# Fitting an antibody Fv to a betaproteobacterial RNA-binding protein

The chemical problem at this site was how to cover a partly greasy face of beta strands while satisfying the polar groups around it. The target, an RNA-binding protein from a Betaproteobacteria bacterium, offered tryptophan, methionine and valine side chains bordered by both acidic and basic residues. The structures and binding effects below may look convincing, but all were computed and none was measured.

Target sequence: MKLWIGNIAPGTSDDEIKELLKKYSAQLECSTIEHVEGDGSRPAAMIEFSKGSTSALENLRLRLNGMYWKGRALVCSTMRF

Starting Fv: VH: QVQLVQSGAEVKKPGSSVKVSCKASGGNLSNSTISWVRQAPGQGLEWMGWIIPKFEFPNYAQKFQGRVIITADESSNTAYMELNSLKSEDTAVYYCAKRFAVKVKRGGKPILELFDIWGQGTMVTVSS VL: DIVLTQTPLSLPVSLGDQASISCRSSQSLLDSDGDTYLHWYLQKPGQSPKLLIYKVSNRVSGVPDRFSGSGSGTDFTLKISRVEAEDLGVYFCSQTDPNDRWTFGAGTKLELK

The two are predicted to dock like this:
């Protein structure tokens, strides 16, 4: 299961992202975080989860999408296999 | 230094499909987006979608959702755009483009400057 | 969906004239990070588009200073202070949203009278 989080502040760490995910989802377990620099102004992250359900993932996406975090509004989407 | 080289022109019949390739040289396709944009003769530019090649994660324009398939092969450093159910209005030049940022100095201060690189374009003609 | 409206669609000029091209957006292009993601391209005949100006007013390295961009919110302008022959072609405004989705204006053809 994968979550795309876009419009992340430049220089955001994996630990900051993990803390955000932990705060808003107890059912999902993050396995990897891969950074995407894009144009450098609005980097993104691809998050892979080793544990959880598709409904828990969609709930997390809905909670984070549009949320102001580190000075800007996040954009989130999911990709199901 | 990075260049995007596209496959050659194609002539197609209505109802068929086309798959255009876009190969990077002088650098790898990174984990940044590779966009596809088309231009009908004498018309403007129309964004079709992008892919992040490392993750094979596409994002499509609503107009092309269901007809376009954008893929990538990181090992061959190549992205692909396939457009299905071709119509005469799909006659266009199809471009791939990569955007990147470079740290430069302007007035002695480091800044992050945007650049794009575009492929040479692939003419696709749809006629009966 | 964001719509970009360019005016004029055709701009006949003499060499040495000032040229001005307008781009209007159906909604504000100010992003939540405080930047405005409106860009300008030039496409010469038979060539791929080339980025001239990014984020309203920033010239790409190598672009002459006779090109300037301005604007905010929904209204944007590209100016060329003295048109040279190499400036002829079609100018597009473009935007990128926070998901890196692109939109283009219809273009403005800068051509000799």
């Amino acid at each position: 299961m994968k979550l795309w989080i876009g419009n992340i502040a430049p220089g955001t760490s994996d630990d900051e992202i993990k803390e955000l995910l932990k705060k808003y989802s107890a059912q999902l377990e993050c396995s990897t975080i891969e950074h995407v620099e894009g144009d450098g102004s609005r980097p993104a992250a691809m998050i892979e989860f080793s544990k959880g359900s598709t409904s828990a993932l969609e709930n997390l996406r809905l909670r984070l999408n549009g949320m102001y975090w580190k000075g800007r509004a996040l954009v989130c989407s999911t990709m199901r296999f | 230094q990075v260049q995007l080289v596209q496959s050659g022109a194609e002539v197609k019949k209505p109802g068929s499909s086309v798959k255009v390739s876009c190969k990077a040289s002088g650098g790898n396709l990174s984990n940044s987006t590779i966009s596809w944009v088309r231009q009908a003769p004498g018309q403007g530019l129309e964004w079709m979608g992008w892919i992040i090649p490392k993750f094979e994660f596409p994002n499509y324009a609503q107009k092309f959702q269901g007809r376009v398939i954008i893929t990538a092969d990181e090992s061959s450093n190549t992205a692909y755009m396939e457009l299905n159910s071709l119509k005469s209005e799909d006659t266009a030049v199809y471009y791939c483009a990569k955007r990147f940022a470079v740290k430069v100095k302007r007035g002695g201060k480091p800044i992050l400057e945007l650049f794009d690189i575009w492929g040479q374009g692939t003419m696709v003609t749809v006629s009966s | 969906d964001i719509v970009l409206t360019q005016t004029p669609l055709s701009l006949p000029v003499s060499l040495g004239d000032q040229a001005s091209i307008s781009c209007r957006s159906s909604q504000s292009l100010l992003d939540s990070d405080g930047d405005t993601y409106l860009h300008w391209y030039l496409q010469k005949p038979g060539q791929s588009p080339k980025l001239l100006i990014y984020k309203v007013s920033n010239r790409v390295s190598g672009v002459p200073d006779r090109f300037s961009g301005s604007g905010s919110g929904t209204d944007f302008t590209l100016k060329i202070s003295r048109v040279e022959a190499e400036d002829l072609g079609v100018y597009f405004c473009s935007q990128t949203d926070p998901n890196d989705r692109w939109t283009f204006g219809a273009g403005t053809k800068l051509e000799l009278k």

H: and L: mark the antibody's heavy and light chains, and residues without a prefix belong to the target. Numbering is sequential along each chain. Each candidate was built from, and compared with, the working design, meaning the best one up to that point.

## The strand face and its edge

The first candidate, H:F57→W, ranked higher and became the working design. In CDR-H2, the phenylalanine had rested against W4, M46 and M79, and the tryptophan kept the same partners. Its larger ring probably covered more of this hydrophobic patch, where flexible methionines can mould themselves around an aromatic side chain.

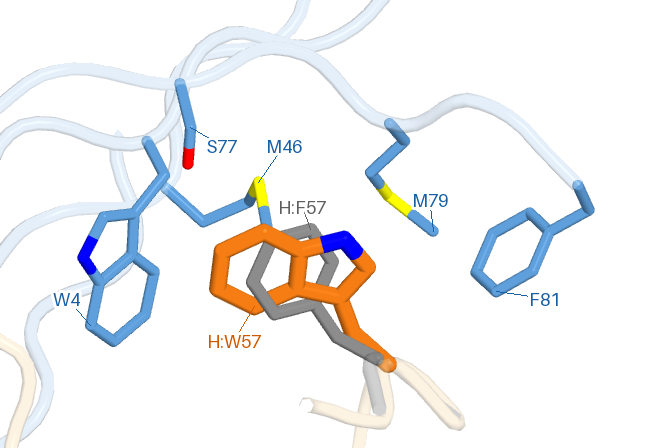
H:F57→W near W4, M46 and M79, with the old side chain in gray, the new one in orange and target residues in blue. These views use one predicted model apiece and draw its polar contacts as dashes; the text follows the consensus of the predictions, so the two can differ.

Adding H:N31→K and H:A101→V made the design more likely to bind, by the model, and both were kept. The CDR-H1 asparagine had only grazed H35 and V36, whereas lysine formed a salt bridge with E34 and a hydrogen bond to the H35 backbone. In CDR-H3, valine lay against D39 as alanine had, and elsewhere H:W57 reached T78. The new charge pair was an appealing explanation, but neither mutation was tested alone.

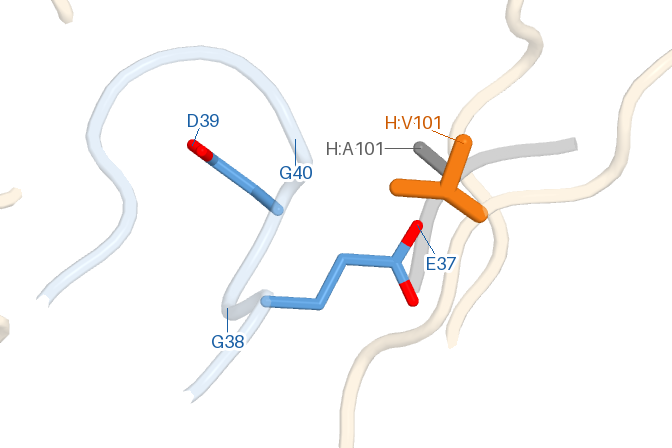
H:A101→V beside target residues E37, G38, D39 and G40.

## Around the D39 to R42 loop and R72

H:I52→T with L:Y37→H ranked lower. Isoleucine had sat against W4 and V36, which the smaller, more polar threonine hardly reached. In CDR-L1, histidine stayed against R42 and hydrogen-bonded to it, but gave up the tyrosine's contact with S41. H:K31 also lost its bond to H35. Reduced surface coverage at either mutated position could have outweighed the new hydrogen bond.

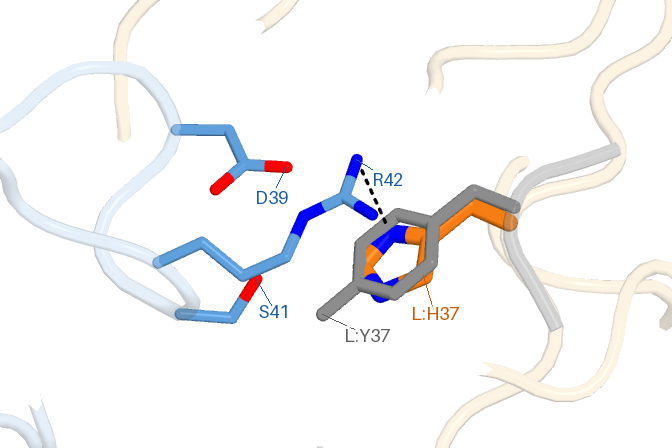
L:Y37→H with D39, S41 and R42.

The pair L:S32→G and L:T96→F was much less likely to bind, by the model. The serine had hydrogen-bonded to N7 and the A73 backbone while nestling among Y68, R72 and A73; glycine merely skimmed that area. Phenylalanine in CDR-L3 kept the backbone bond to R42 but lost the threonine's additional hydrogen bond. Both mutations removed a hydroxyl from a polar setting, a plausible cost that new CDR-H3 contacts with D39 and G40 did not offset.

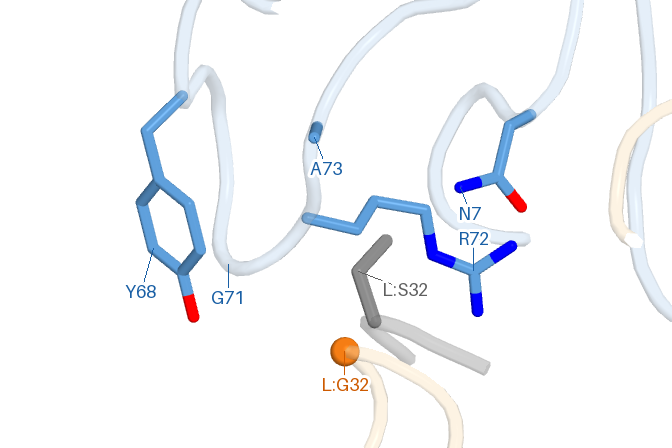
L:S32→G with N7, Y68, G71, R72 and A73.

On its own, L:Y37→L ranked far lower. The tyrosine had lain against S41 and R42, but with leucine the model could not place the antibody reliably, so there were no new contacts to interpret. A flat ring suits the planar end of an arginine, and a branched aliphatic group was probably a poor substitute.

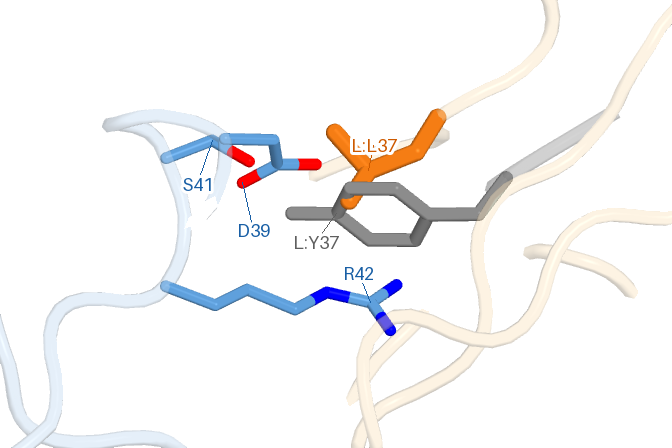
L:Y37→L alongside D39, S41 and R42.

Combining H:V101→I with L:D97→N lowered the ranking. Isoleucine touched G40 where valine had touched D39, and H:K31 lost its bond to H35. Asparagine preserved the backbone hydrogen bond from L:97 to R42, though it removed a negative charge near that arginine. Either the shifted fit or the lost charge might have been responsible.

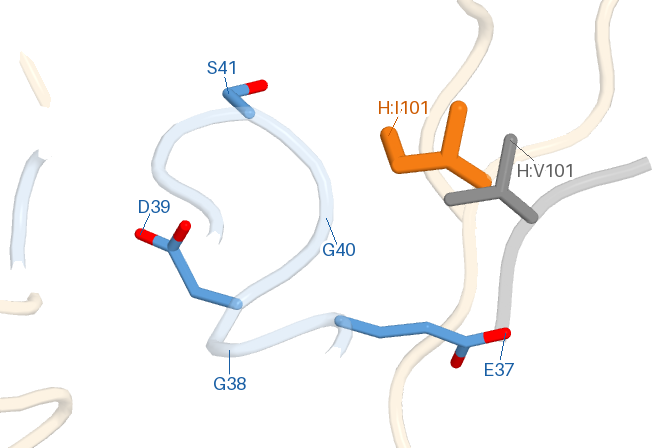
H:V101→I next to the target stretch from E37 to S41.

## The W4 patch and its neighbours

A candidate carrying H:W57→F and L:S32→D was less likely to bind, by the model. Phenylalanine retained W4, M46 and M79 but let go of T78. Aspartate kept the bond to the A73 backbone and made one to Y68, while losing the one to N7. It formed no salt bridge with neighbouring R72, so it may have brought a charge into the interface for little return, although the smaller ring could also have contributed.

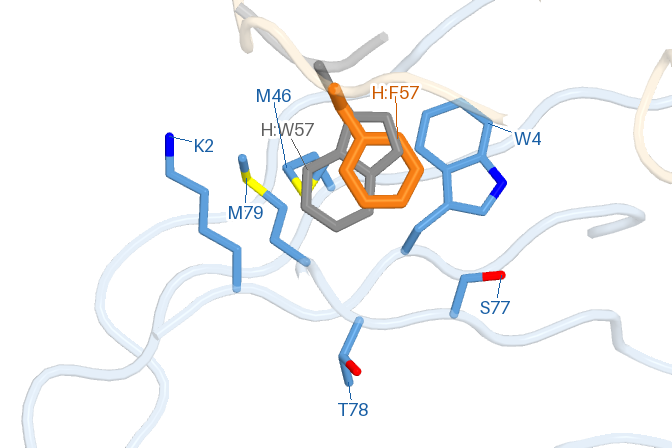
H:W57→F near K2, W4, M46, T78 and M79.

With H:E56→R and L:S32→Y, the ranking fell sharply. The glutamate had only brushed M79, whereas the serine had been closely engaged with N7, Y68, R72 and A73. No trustworthy arrangement of the complex emerged. Tyrosine may have been too bulky for the serine's niche, but the accompanying charge reversal could not be ruled out.

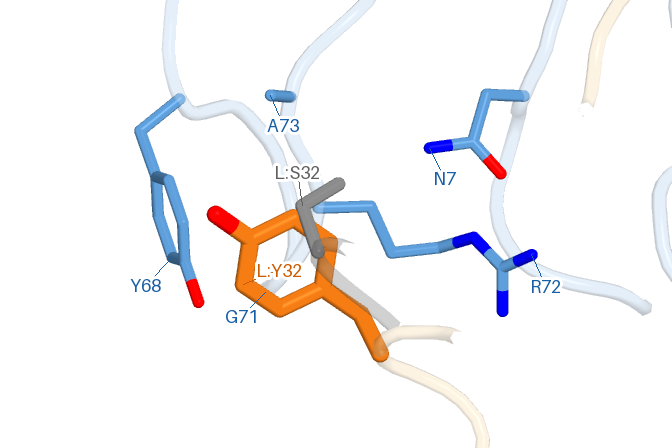
L:S32→Y among N7, Y68, G71, R72 and A73.

H:W57→F together with L:N99→S ranked higher, and this candidate became the working design. Phenylalanine now touched K2 as well as all the tryptophan's partners: W4, M46, T78 and M79. In CDR-L3, the asparagine had rested on V75, while serine met W4, and H:I52 shifted from W4 to M46. Since tryptophan had earlier beaten phenylalanine, the preferred ring seemed to depend on its surroundings. The small serine perhaps let the interface settle differently, though it was never tested alone.

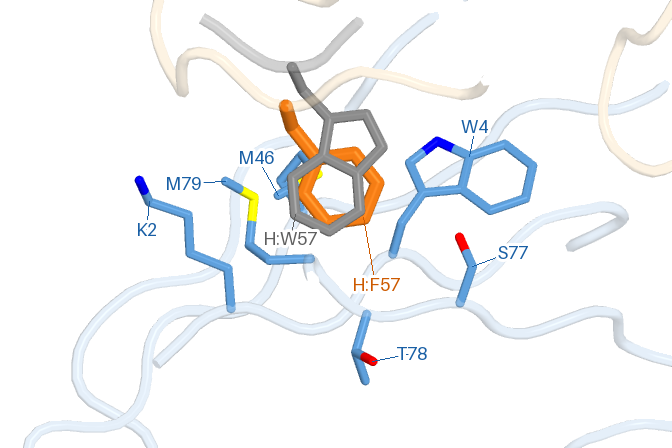
H:W57→F shown with K2, W4, M46, S77, T78 and M79.

Introducing H:F55→E and L:Y37→D left the design far less likely to bind, by the model. H:F55 had spread across K2, E34, M46 and E48, with a backbone hydrogen bond to K2, and L:Y37 had covered S41 and R42. The model found no dependable binding geometry for the double mutant. Both rings were gone, and the new glutamate may have been repelled by E34 and E48.

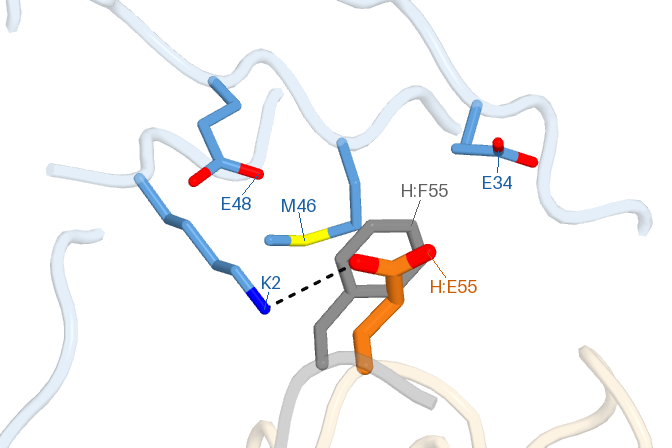
H:F55→E with K2, E34, M46 and E48.

## From the strand face to the glycine-rich loop

The single mutation H:T33→R ranked much lower. This CDR-H1 threonine had made only glancing contact with V36, and arginine did little more with W4, G38 and A44, finding no salt bridge. Nearby, H:W50 lost W4, H:I52 moved from M46 to W4, and H:F55 lost its backbone bond to K2. The long, charged side chain apparently disturbed its neighbours' fit.

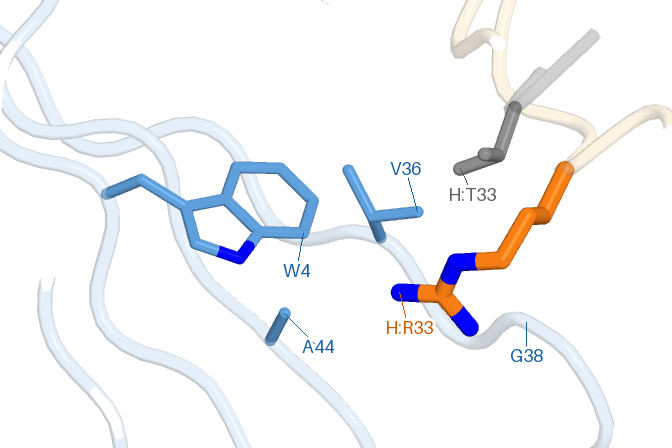
H:T33→R near W4, V36, G38 and A44.

H:F115→R left the ranking about where it was and was not adopted. Neither side chain at this CDR-H3 position made lasting contact with the target, which may explain the indifference. The salt bridge from L:D33 to R72 and a hydrogen bond from L:T96 to R42 disappeared without an evident penalty, a reminder not to lean too hard on individual modelled contacts.

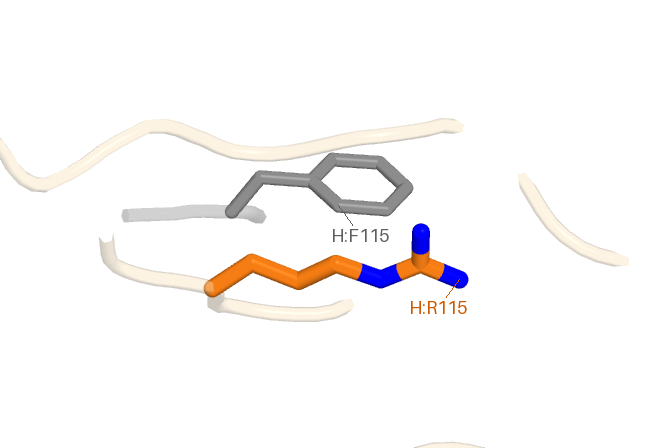
H:F115→R, with no target residue close enough to be drawn.

Pairing H:F57→L with L:K55→R produced a far lower ranking. Leucine held on to W4 and M79 but lost K2, M46 and T78, and the bonds from H:F55 to K2 and L:D31 to N7 also went. In CDR-L2, arginine hydrogen-bonded to S41 just as lysine had. That made the loss of the broad aromatic surface the likelier cause, without proving it.

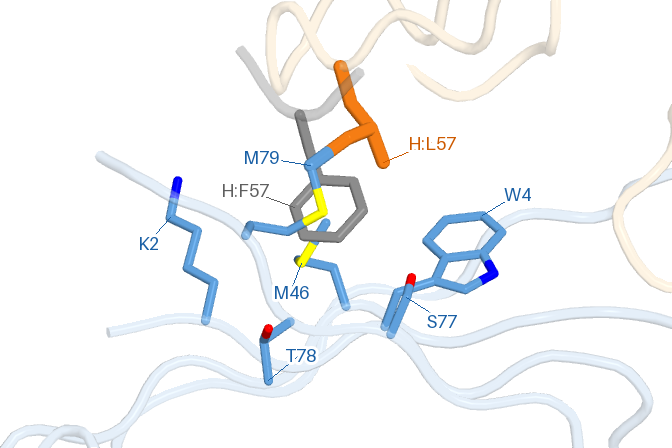
H:F57→L with K2, W4, M46, T78 and M79.

By the model, H:L114→Y plus L:D31→S was about as likely to bind as the working design, which stayed in place. Tyrosine exchanged the leucine's contact with D39 for a hydrogen bond to S41. Serine replaced the aspartate's bond to N7 and salt bridge to R42 with a hydrogen bond to R42, while H:K31 regained the H35 backbone. Gains and losses may have cancelled, or both positions may simply have been tolerant.

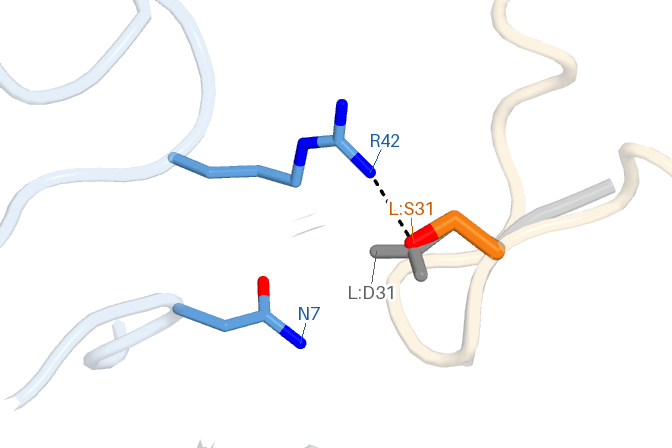
L:D31→S beside N7 and R42.

The combination of H:I52→V and H:V101→W ranked far lower. At H:52, contact moved from V36 and M46 to W4 and V36. Tryptophan went well beyond the valine's touch on D39, covering D39, G40 and S41 and hydrogen-bonding to D39 and S41. However, H:F55 lost its bond to K2, H:F57 lost K2 and T78, and L:D100 came close to the like-charged D39. The richer loop contacts seemed to come at the expense of fit elsewhere.

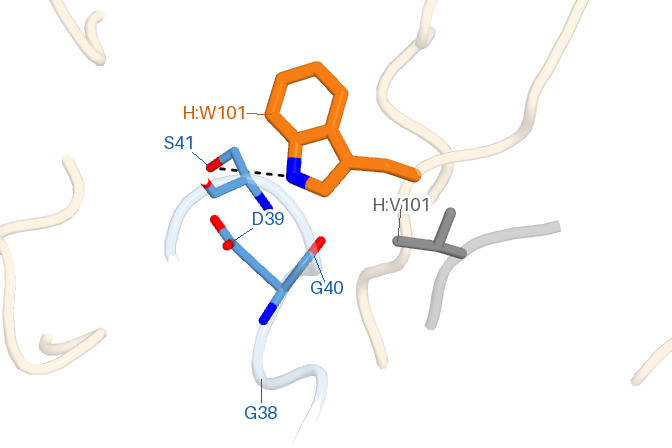
H:V101→W with G38, D39, G40 and S41.

H:T33→V with L:D97→N was also much less likely to bind, by the model. Valine rested against G38, where threonine had only approached V36. This time the asparagine lost the backbone bond to R42, and L:D33 lost its salt bridge to R72. Weaker engagement of the arginines could have contributed, but these modest changes did not fully explain so large a drop.

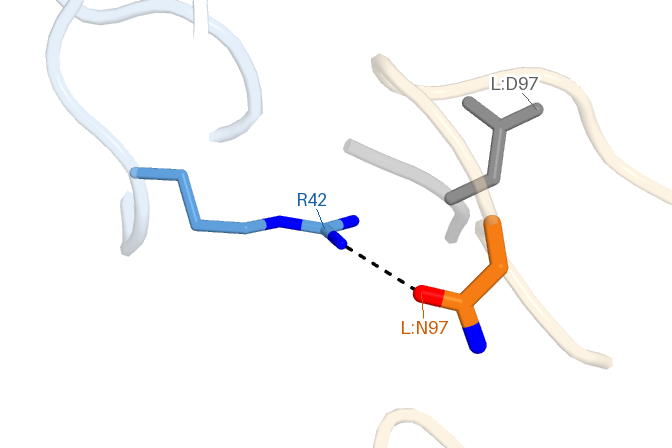
L:D97→N next to R42.

## The whole interface

The best design overall came from the ninth candidate and ranked far higher than the starting Fv, with a confidently predicted interface. It carried H:N31→K, H:A101→V and L:N99→S, with H:57 back at its original phenylalanine.

Final Fv: VH: QVQLVQSGAEVKKPGSSVKVSCKASGGNLSKSTISWVRQAPGQGLEWMGWIIPKFEFPNYAQKFQGRVIITADESSNTAYMELNSLKSEDTAVYYCAKRFVVKVKRGGKPILELFDIWGQGTMVTVSS VL: DIVLTQTPLSLPVSLGDQASISCRSSQSLLDSDGDTYLHWYLQKPGQSPKLLIYKVSNRVSGVPDRFSGSGSGTDFTLKISRVEAEDLGVYFCSQTDPSDRWTFGAGTKLELK

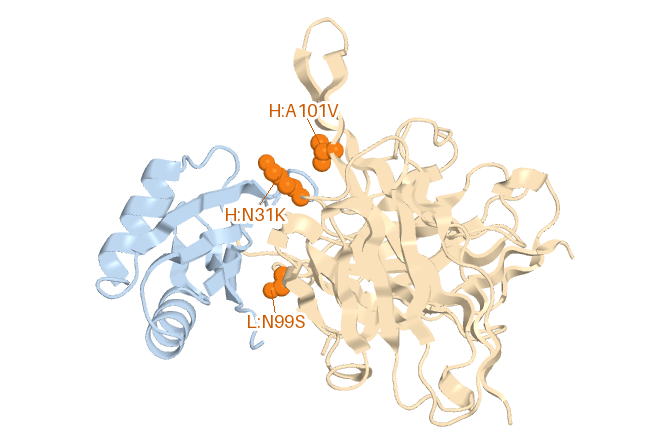
The whole final complex, with the target in pale blue, the binder in pale orange and side chains that differ from the start as orange spheres.

On the strand face, the predictions favored broad hydrophobic cover: an aromatic ring at H:57 over W4, M46 and M79, phenylalanine at H:55 and isoleucine at H:52. Lysines at H:31 and H:54 paired with E34 at the edge, while a small serine at L:99 sat against W4.

Around the loops, they favored tyrosine at L:37 against S41 and R42, serine at L:32 between N7 and A73, threonine and aspartate at L:96 and L:97 beside R42, and a compact valine at H:101. Aspartates at L:31 and L:33 paired with R42 and R72, although those salt bridges did not appear indispensable.

The clearest things to avoid, each predicted from a single mutation, were leucine at L:37 and arginine at H:33. Paired mutations argued more tentatively against non-aromatic residues at H:55 or H:57, smaller ones at H:52, replacing L:S32, neutralizing L:D97 and adding bulk at H:101. Overall, the model favored aromatic cover of the strand face and of R42, surrounded by polar partners that fit without displacing their neighbours.